Client: The target is a glycosyltransferase family 4 protein from an unclassified Streptomyces.

Target sequence: MVTLNGSTVAKGADVLAQVADRMLETRFLMVRAAGHTPDGPLPPNVVVADRTDPRYVYAQTRVLLMPSTTESYGRAGVEAMLSGIPVLAAPLPGIREALGTAATYILREDTDRWVAELHRLSGPAAYGAASAGSRAHAEALDYAQNIREFEAMCRRLCSPTALTPRACHFR

Starting minibinder: PSAADQKKRDRLLDNIRKAYKAYMKLKLKIAKNGLEGDGDAQAELEALRQNVIDAYKAAIAHFEKIGQTDKADFLKSILAELQ

Structure prediction before any mutation:
């Protein structure tokens, strides 16, 4: 399915409804925030589900949509990319920082572009390339995070107020 | 799929969209105005519901003809909820 993780306009419920209305042959998944009634009416090809274990959501997800109106770090996008899921996102600075060139960035109001990119990704070759790019990006982020955590540990152990220099040679 | 198959697919999906929007518009109007017991409103709603069913059946047949059985099966699952 093509998935939106959220049910508000801020998460892009309006964009999902517009795109799904143009793609009635495609199943869309909206993951509802607890207690939220989705903003606006939905086309018949949108399945609404309550938030569950993220692994169930990603197991059903072919492509993740992130048409958010407000900046967030795009943690959901990175998590999807670890599973090899392509991400189409609004071009928000925090999302761009997290997803880099691995995501496809589309203005929220450009419904034609959202539809065209989803049709392109229905092809096995295009999907395979996008999936591999997503996984490679997420794995590179994980490696970089591991390096930063190691460096932070080394700085803590080599602090002027630390007990002994022994910790500095851990590097 | 051929260019003709693609154009027919687009037309049939557009027919679903138009039929579904007309049906939902009347359904919401009936609910908003408390017309659930109005016989004329219910008869019109049933006619619009049948139009949605017919549009889905036509699209399902086309997807089967062009070998896109996964899309046909998805549309059948939606149609079953309408009947």
């Amino acid at each position: 399915m093509v998935t939106l993780n959220g049910s508000t306009v801020a998460k892009g419920a309006d964009v999902l409804a517009q795109v799904a209305d143009r793609m009635l042959e495609t199943r869309f998944l909206m993951v509802r925030a607890a207690g939220h009634t989705p903003d606006g009416p939905l086309p018949p090809n949108v399945v609404v589900a309550d938030r569950t274990d993220p692994r169930y959501v990603y197991a059903q997800t072919r492509v993740l949509l992130m048409p958010s109106t407000t900046e967030s770090y795009g943690r959901a996008g990175v998590e999807a990319m670890l599973s090899g899921i392509p991400v189409l996102a609004a071009p928000l600075p925090g999302i761009r920082e997290a997803l880099g060139t691995a995501a496809t960035y589309i203005l929220r109001e450009d419904t034609d572009r959202w539809v065209a990119e989803l049709h392109r990704l229905s092809g096995p070759a295009a999907y395979g390339a996008a999936s591999a790019g997503s996984r490679a990006h997420a794995e590179a982020l994980d490696y970089a995070q591991n390096i930063r955590e190691f460096e932070a540990m080394c700085r803590r152990l080599c602090s002027p107020t630390a007990l002994t220099p022994r910790a500095c040679h851990f590097r | 799929p051929s260019a003709a198959d693609q154009k027919k697919r687009d037309r049939l999906l557009d027919n679903i969209r138009k039929a579904y929007k007309a049906y939902m518009k009347l359904k919401l109007k009936i609910a908003k105005n408390g017309l659930e017991g109005d016989g004329d409103a219910q008869a019109e709603l049933e006619a619009l519901r049948q139009n949605v069913i017919d549009a889905y059946k036509a699209a399902i047949a086309h997807f089967e003809k062009i070998g896109q059985t996964d899309k046909a099966d998805f549309l059948k699952s939606i149609l079953a909820e309408l009947q």

Consultant: All the structures and binding changes discussed here are computational predictions, not experimental observations.

Client: The first round mutates the binder with Y20->W, Y56->F and L75->F. What happens?

Consultant: Originally Y20 rests on target P44, Y56 grazes that proline, and L75 brushes target L24 and E25. The trio ranks better and becomes the baseline. W20 covers target P43 and P44 and hydrogen bonds to the L42 backbone, F56 settles against P44, and F75 against L24 and E25. Binder R9 also gains a salt bridge to E25. Fuller aromatic packing probably helps, though no single mutation can take the credit.

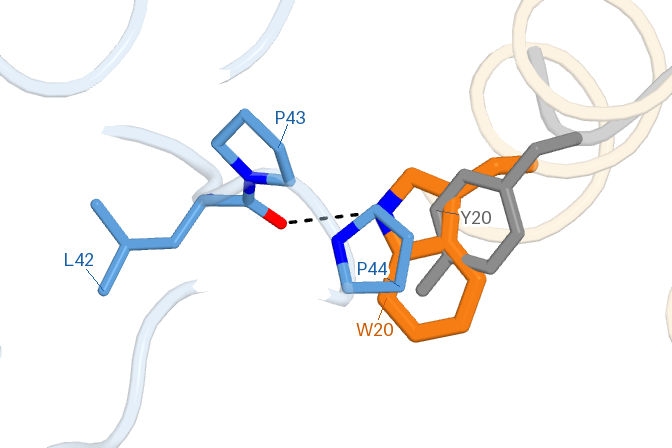
Y20->W beside target L42, P43 and P44, with the old side chain gray, the new one orange and target residues blue. The close-ups each come from a single predicted structure, whose polar contacts are dashed; the text follows the consensus of the predictions, so the two can differ.

Client: What about W20->Y, L35->D and K71->S?

Consultant: W20 holds the target's L42 to P44 stretch, loop residue L35 has no lasting contact, and K71 forms a salt bridge with target E25. This set is predicted to be very damaging, and no reliable bound arrangement emerges. Giving up both the large indole ring and a charge pair may be responsible.

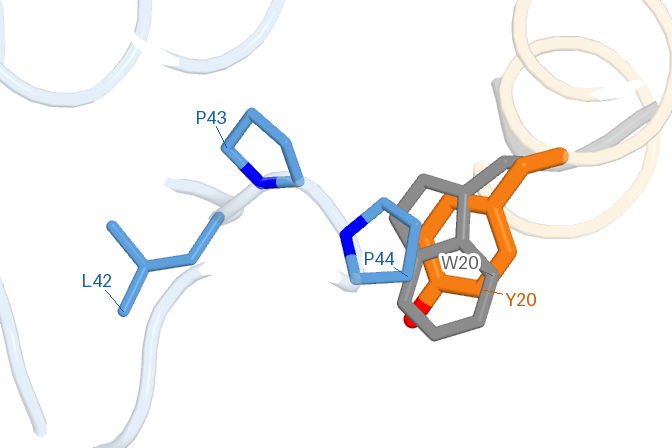
W20->Y near target L42, P43 and P44.

Client: And L28->I, F56->L and F74->M?

Consultant: L28 touches target P41, F56 touches P44, and F74 lies across E25, T26, R27 and N45. The variant ranks far worse. I28 keeps P41, but L56 lets go of P44 and M74 misses N45. Thinner packing after removing two rings is a plausible cause.

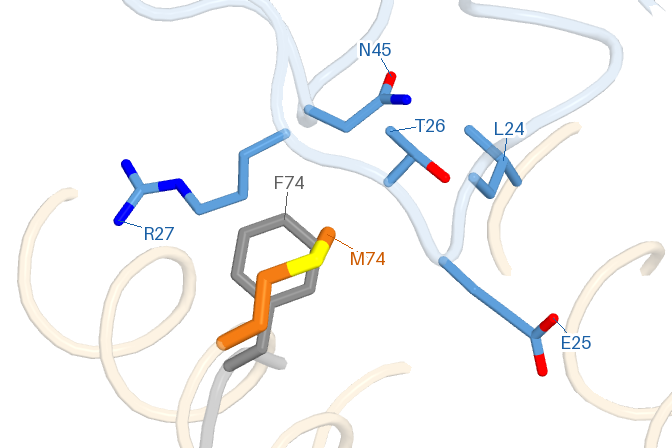
F74->M with target L24 through R27 and N45.

Client: How do W20->F, K71->T and F75->L fare?

Consultant: W20 sits on the target's proline pair, K71 pairs with E25, and F75 covers L24 and E25. These mutations are expected to reduce affinity sharply, and the binder cannot be placed with confidence. All three side chains shrink, and phenylalanine lacks tryptophan's hydrogen bond donor, so both patches probably weaken together.

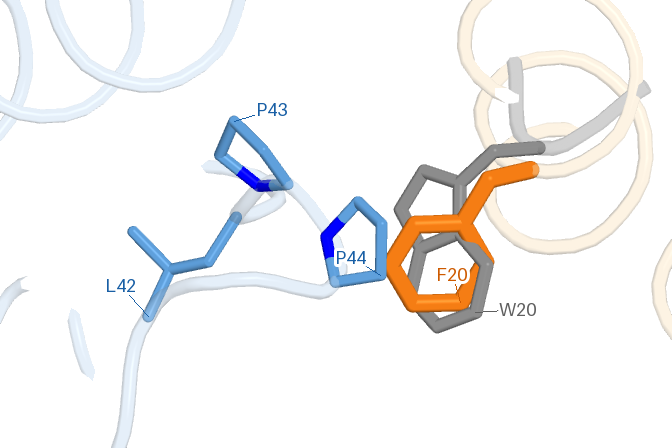
W20->F, overlaid on the baseline pose, with target L42, P43 and P44.

Client: What comes of M24->Q, F74->Y and S77->I?

Consultant: Binder M24 only skims target P41, F74 spans E25 to R27 and N45, and S77 just reaches R27. The combination is far inferior by the score. With no dependable model of the complex, the contacts cannot tell us which mutation is responsible.

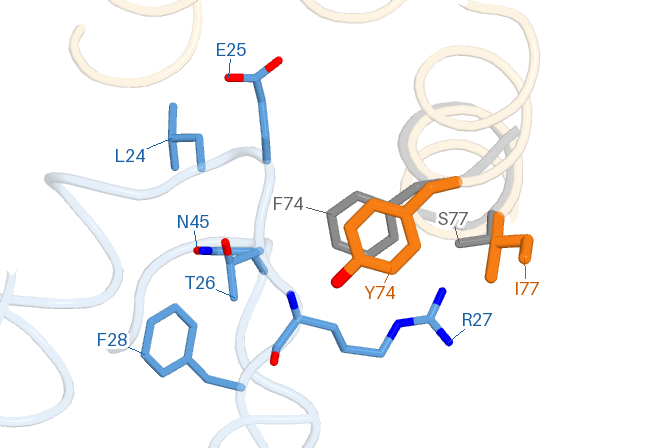
F74->Y and S77->I, overlaid on the baseline pose, with target L24 through F28 and N45.

Client: What does R17->Y do alone?

Consultant: R17 lies against target D21 and L24 and hydrogen bonds to the D21 backbone. Tyrosine is predicted to diminish binding greatly, leaving no trustworthy placement. A rigid ring likely cannot reproduce the flexible reach of arginine, whose positive charge also suits the acidic D21.

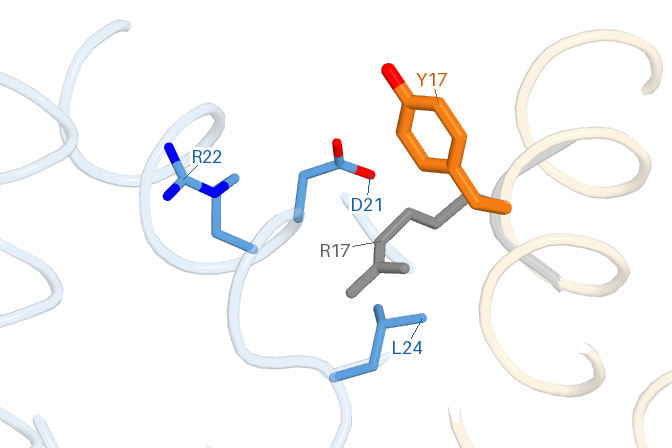
R17->Y, overlaid on the baseline pose, with target D21, R22 and L24.

Client: And D54->S?

Consultant: D54, on the binder's second helix, makes no consistent contact with the target. The mutation is predicted to be tolerated, with essentially no change, and is not kept. Serine makes no consistent contact either, which probably explains it.

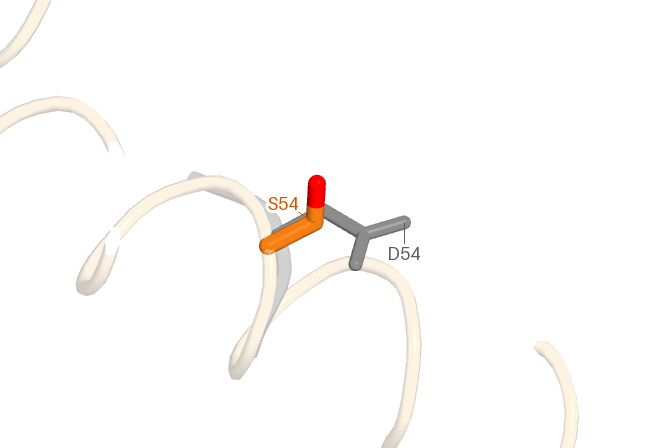
D54->S, with no target residue near enough to draw.

Client: Suppose W20->Y comes with L28->E and F75->L?

Consultant: W20 and L28 cover the target's P41 to P44 loop, while F75 meets L24 and E25. This variant ranks much worse and has no convincing docked structure. It undoes two mutations from the first round and puts a charge where leucine met proline, so lost nonpolar packing is a reasonable guess.

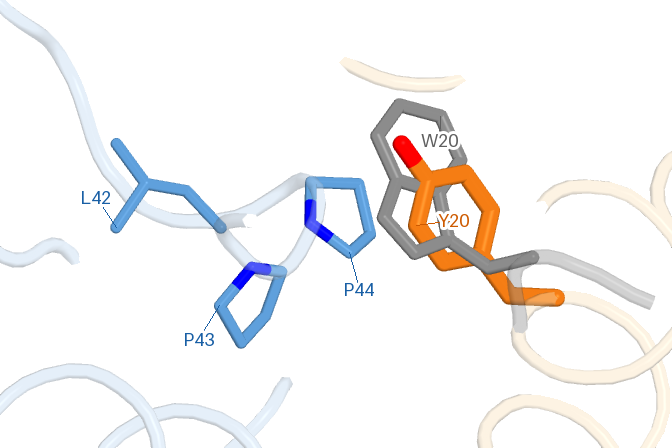
W20->Y alongside target L42, P43 and P44.

Client: What about F74->Y by itself?

Consultant: F74, on the third helix, leans on target E25, T26, R27 and N45. Tyrosine is expected to enhance affinity and joins the baseline. It lies along target L24 through R27 and hydrogen bonds to the L24 and T26 backbone. Binder E81 gains a salt bridge to R27, although some packing on L24 and E25 is lost elsewhere. The hydroxyl probably satisfies exposed backbone groups while the ring still packs. The fifth round's drop therefore seems to involve M24->Q, S77->I or the combination.

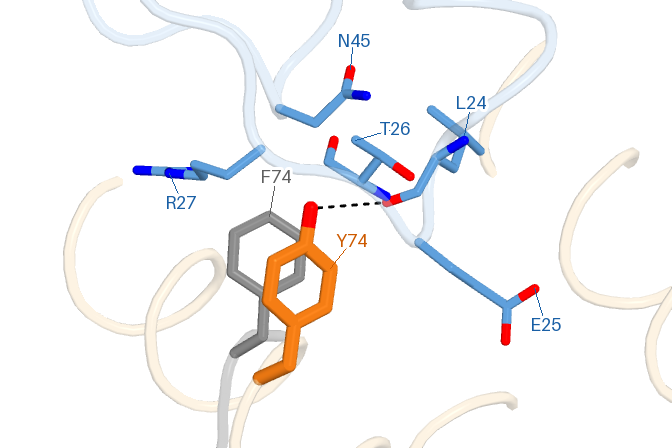
F74->Y with target L24 through R27 and N45.

Client: And the same swap on the second helix, F63->Y?

Consultant: F63 now makes only glancing contact with target E25. This mutation is predicted to boost binding and is carried forward. Y63 hydrogen bonds to E25, and binder L13 regains target L24, while R9 loses its salt bridge and Y74 its packing on L24. The added hydroxyl likely turns a marginal neighbor into a partner for the glutamate.

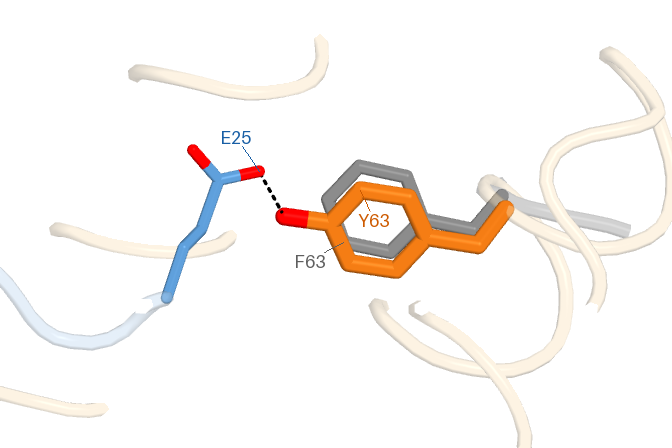
F63->Y beside target E25.

Client: How does L13->I turn out?

Consultant: L13, on the first helix, nestles against target L24 and E25. Isoleucine is markedly inferior by the score. It keeps L24 but loses E25, binder R17 and F75 both slip off L24, and Y74 loses a hydrogen bond that the baseline makes to the R27 backbone. A new salt bridge from R17 to target D21 does not compensate. Branching closer to the helix backbone may disturb the whole cluster, even at equal size.

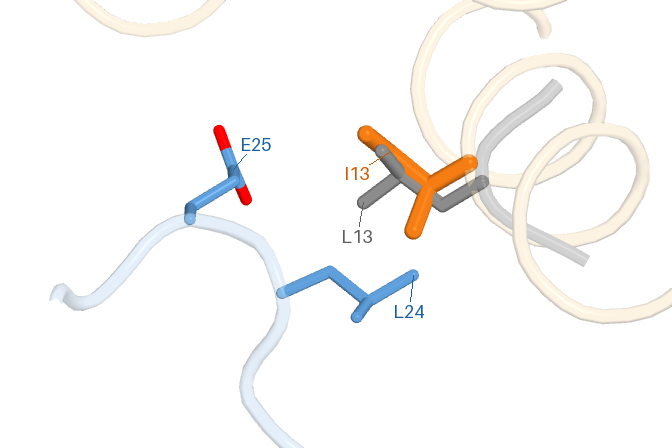
L13->I with target L24 and E25.

Client: What does binder M24->V give?

Consultant: The methionine sits at the fringe of target P41. Valine ranks about level, so the baseline stands. It does press against P41, and binder R9 regains its salt bridge to E25, but those additions apparently count for little.

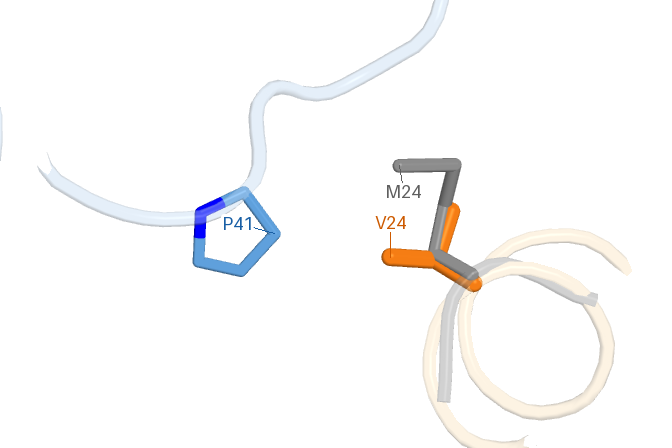
M24->V beside target P41.

Client: And K71->N?

Consultant: K71 both lies against target E25 and pairs with its charge. Affinity is expected to stay about the same, and the baseline is retained. N71 still touches E25 without the salt bridge, while binder R9 forms one, perhaps as a substitute. Y74 also loses its hydrogen bonds to the target backbone, and the contacts do not explain why that costs so little.

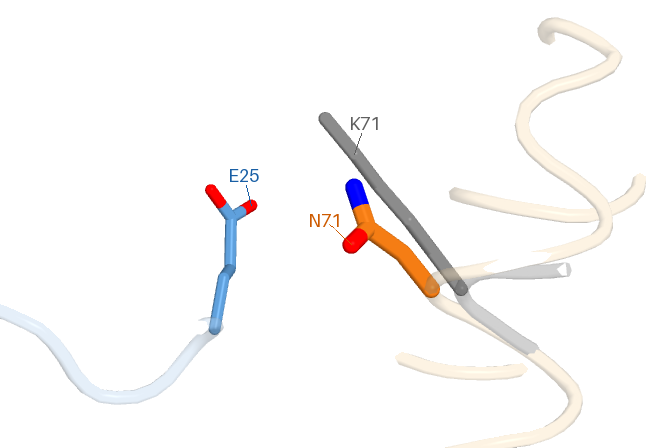
K71->N beside target E25.

Client: What happens with L13->P, W20->V and Y63->Q?

Consultant: L13 contacts target L24 and E25, W20 grips L42 through P44, and Y63 hydrogen bonds to E25. Together the mutations are predicted to be severely damaging. The binder adopts a different pose, with V20 against target C154 and L157, and neither P13 nor Q63 steadily engaged. Proline may distort the first helix just as two aromatic contacts disappear.

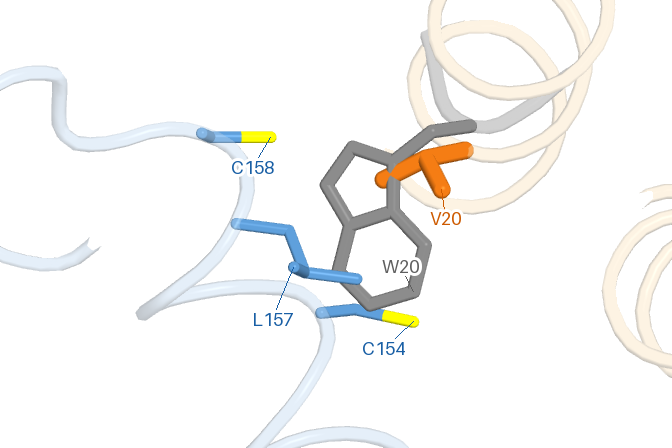
W20->V, with the baseline binder overlaid on the variant's pose, near target C154, L157 and C158.

Client: What about Y74->N?

Consultant: Y74 covers target E25 to R27 and hydrogen bonds to the backbone of L24, T26 and R27. Asparagine is roughly equivalent by the score and is not adopted. It hydrogen bonds to the E25 backbone and to R27, which it also touches. Binder R9 pairs with E25 again, while F75 loses that residue. Fresh polar contacts seem to offset the missing ring.

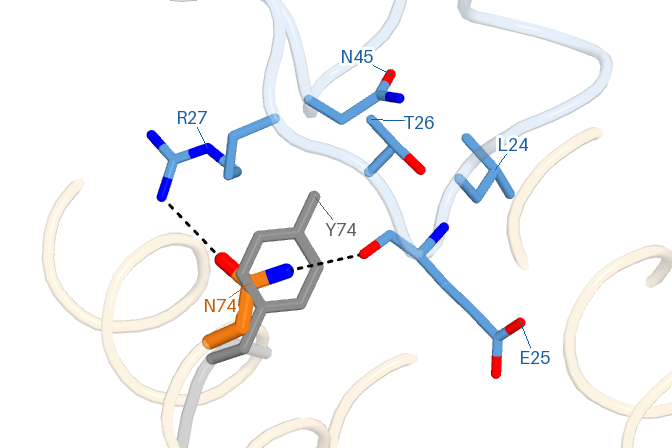
Y74->N with target L24 through R27 and N45.

Client: Which design ranks highest overall?

Consultant: The one carrying Y20->W, Y56->F, F63->Y, F74->Y and L75->F. It ranks far better than the start, and its interface is confidently predicted.

Its sequence is: PSAADQKKRDRLLDNIRKAWKAYMKLKLKIAKNGLEGDGDAQAELEALRQNVIDAFKAAIAHYEKIGQTDKADYFKSILAELQ

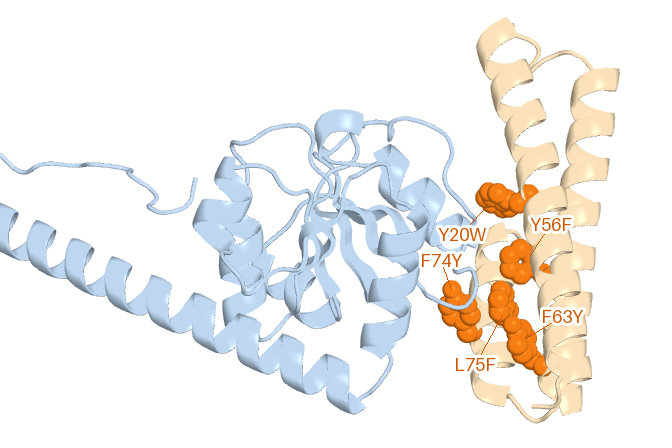
The whole final complex, with the target pale blue, the binder pale orange and side chains that differ from the start as orange spheres.

Client: So what does this target want from a binder?

Consultant: The predictions favor covering two patches. The target's proline-rich loop, P41 to N45, suits nonpolar and aromatic side chains: binder W20, which also bonds to the backbone, supported by L28, F56 and I78. Positions 20, 28, 56 and 75 change only in groups, so their individual worth is uncertain.

Along target D21 to R27, the predictions favor close packing edged with polar partners. Binder L13, I16 and F75 surround L24, R17 and K21 meet D21, Y63 and K71 engage E25, and E81 pairs with R27. Single mutations support leucine at 13, arginine at 17 and tyrosine at 63 and 74, while asparagine is tolerated at either 71 or 74.

They argue against isoleucine at 13, tyrosine at 17, and shrinking several interface side chains at once. The single mutations at binder positions 24 and 54 offer no clear predicted gain.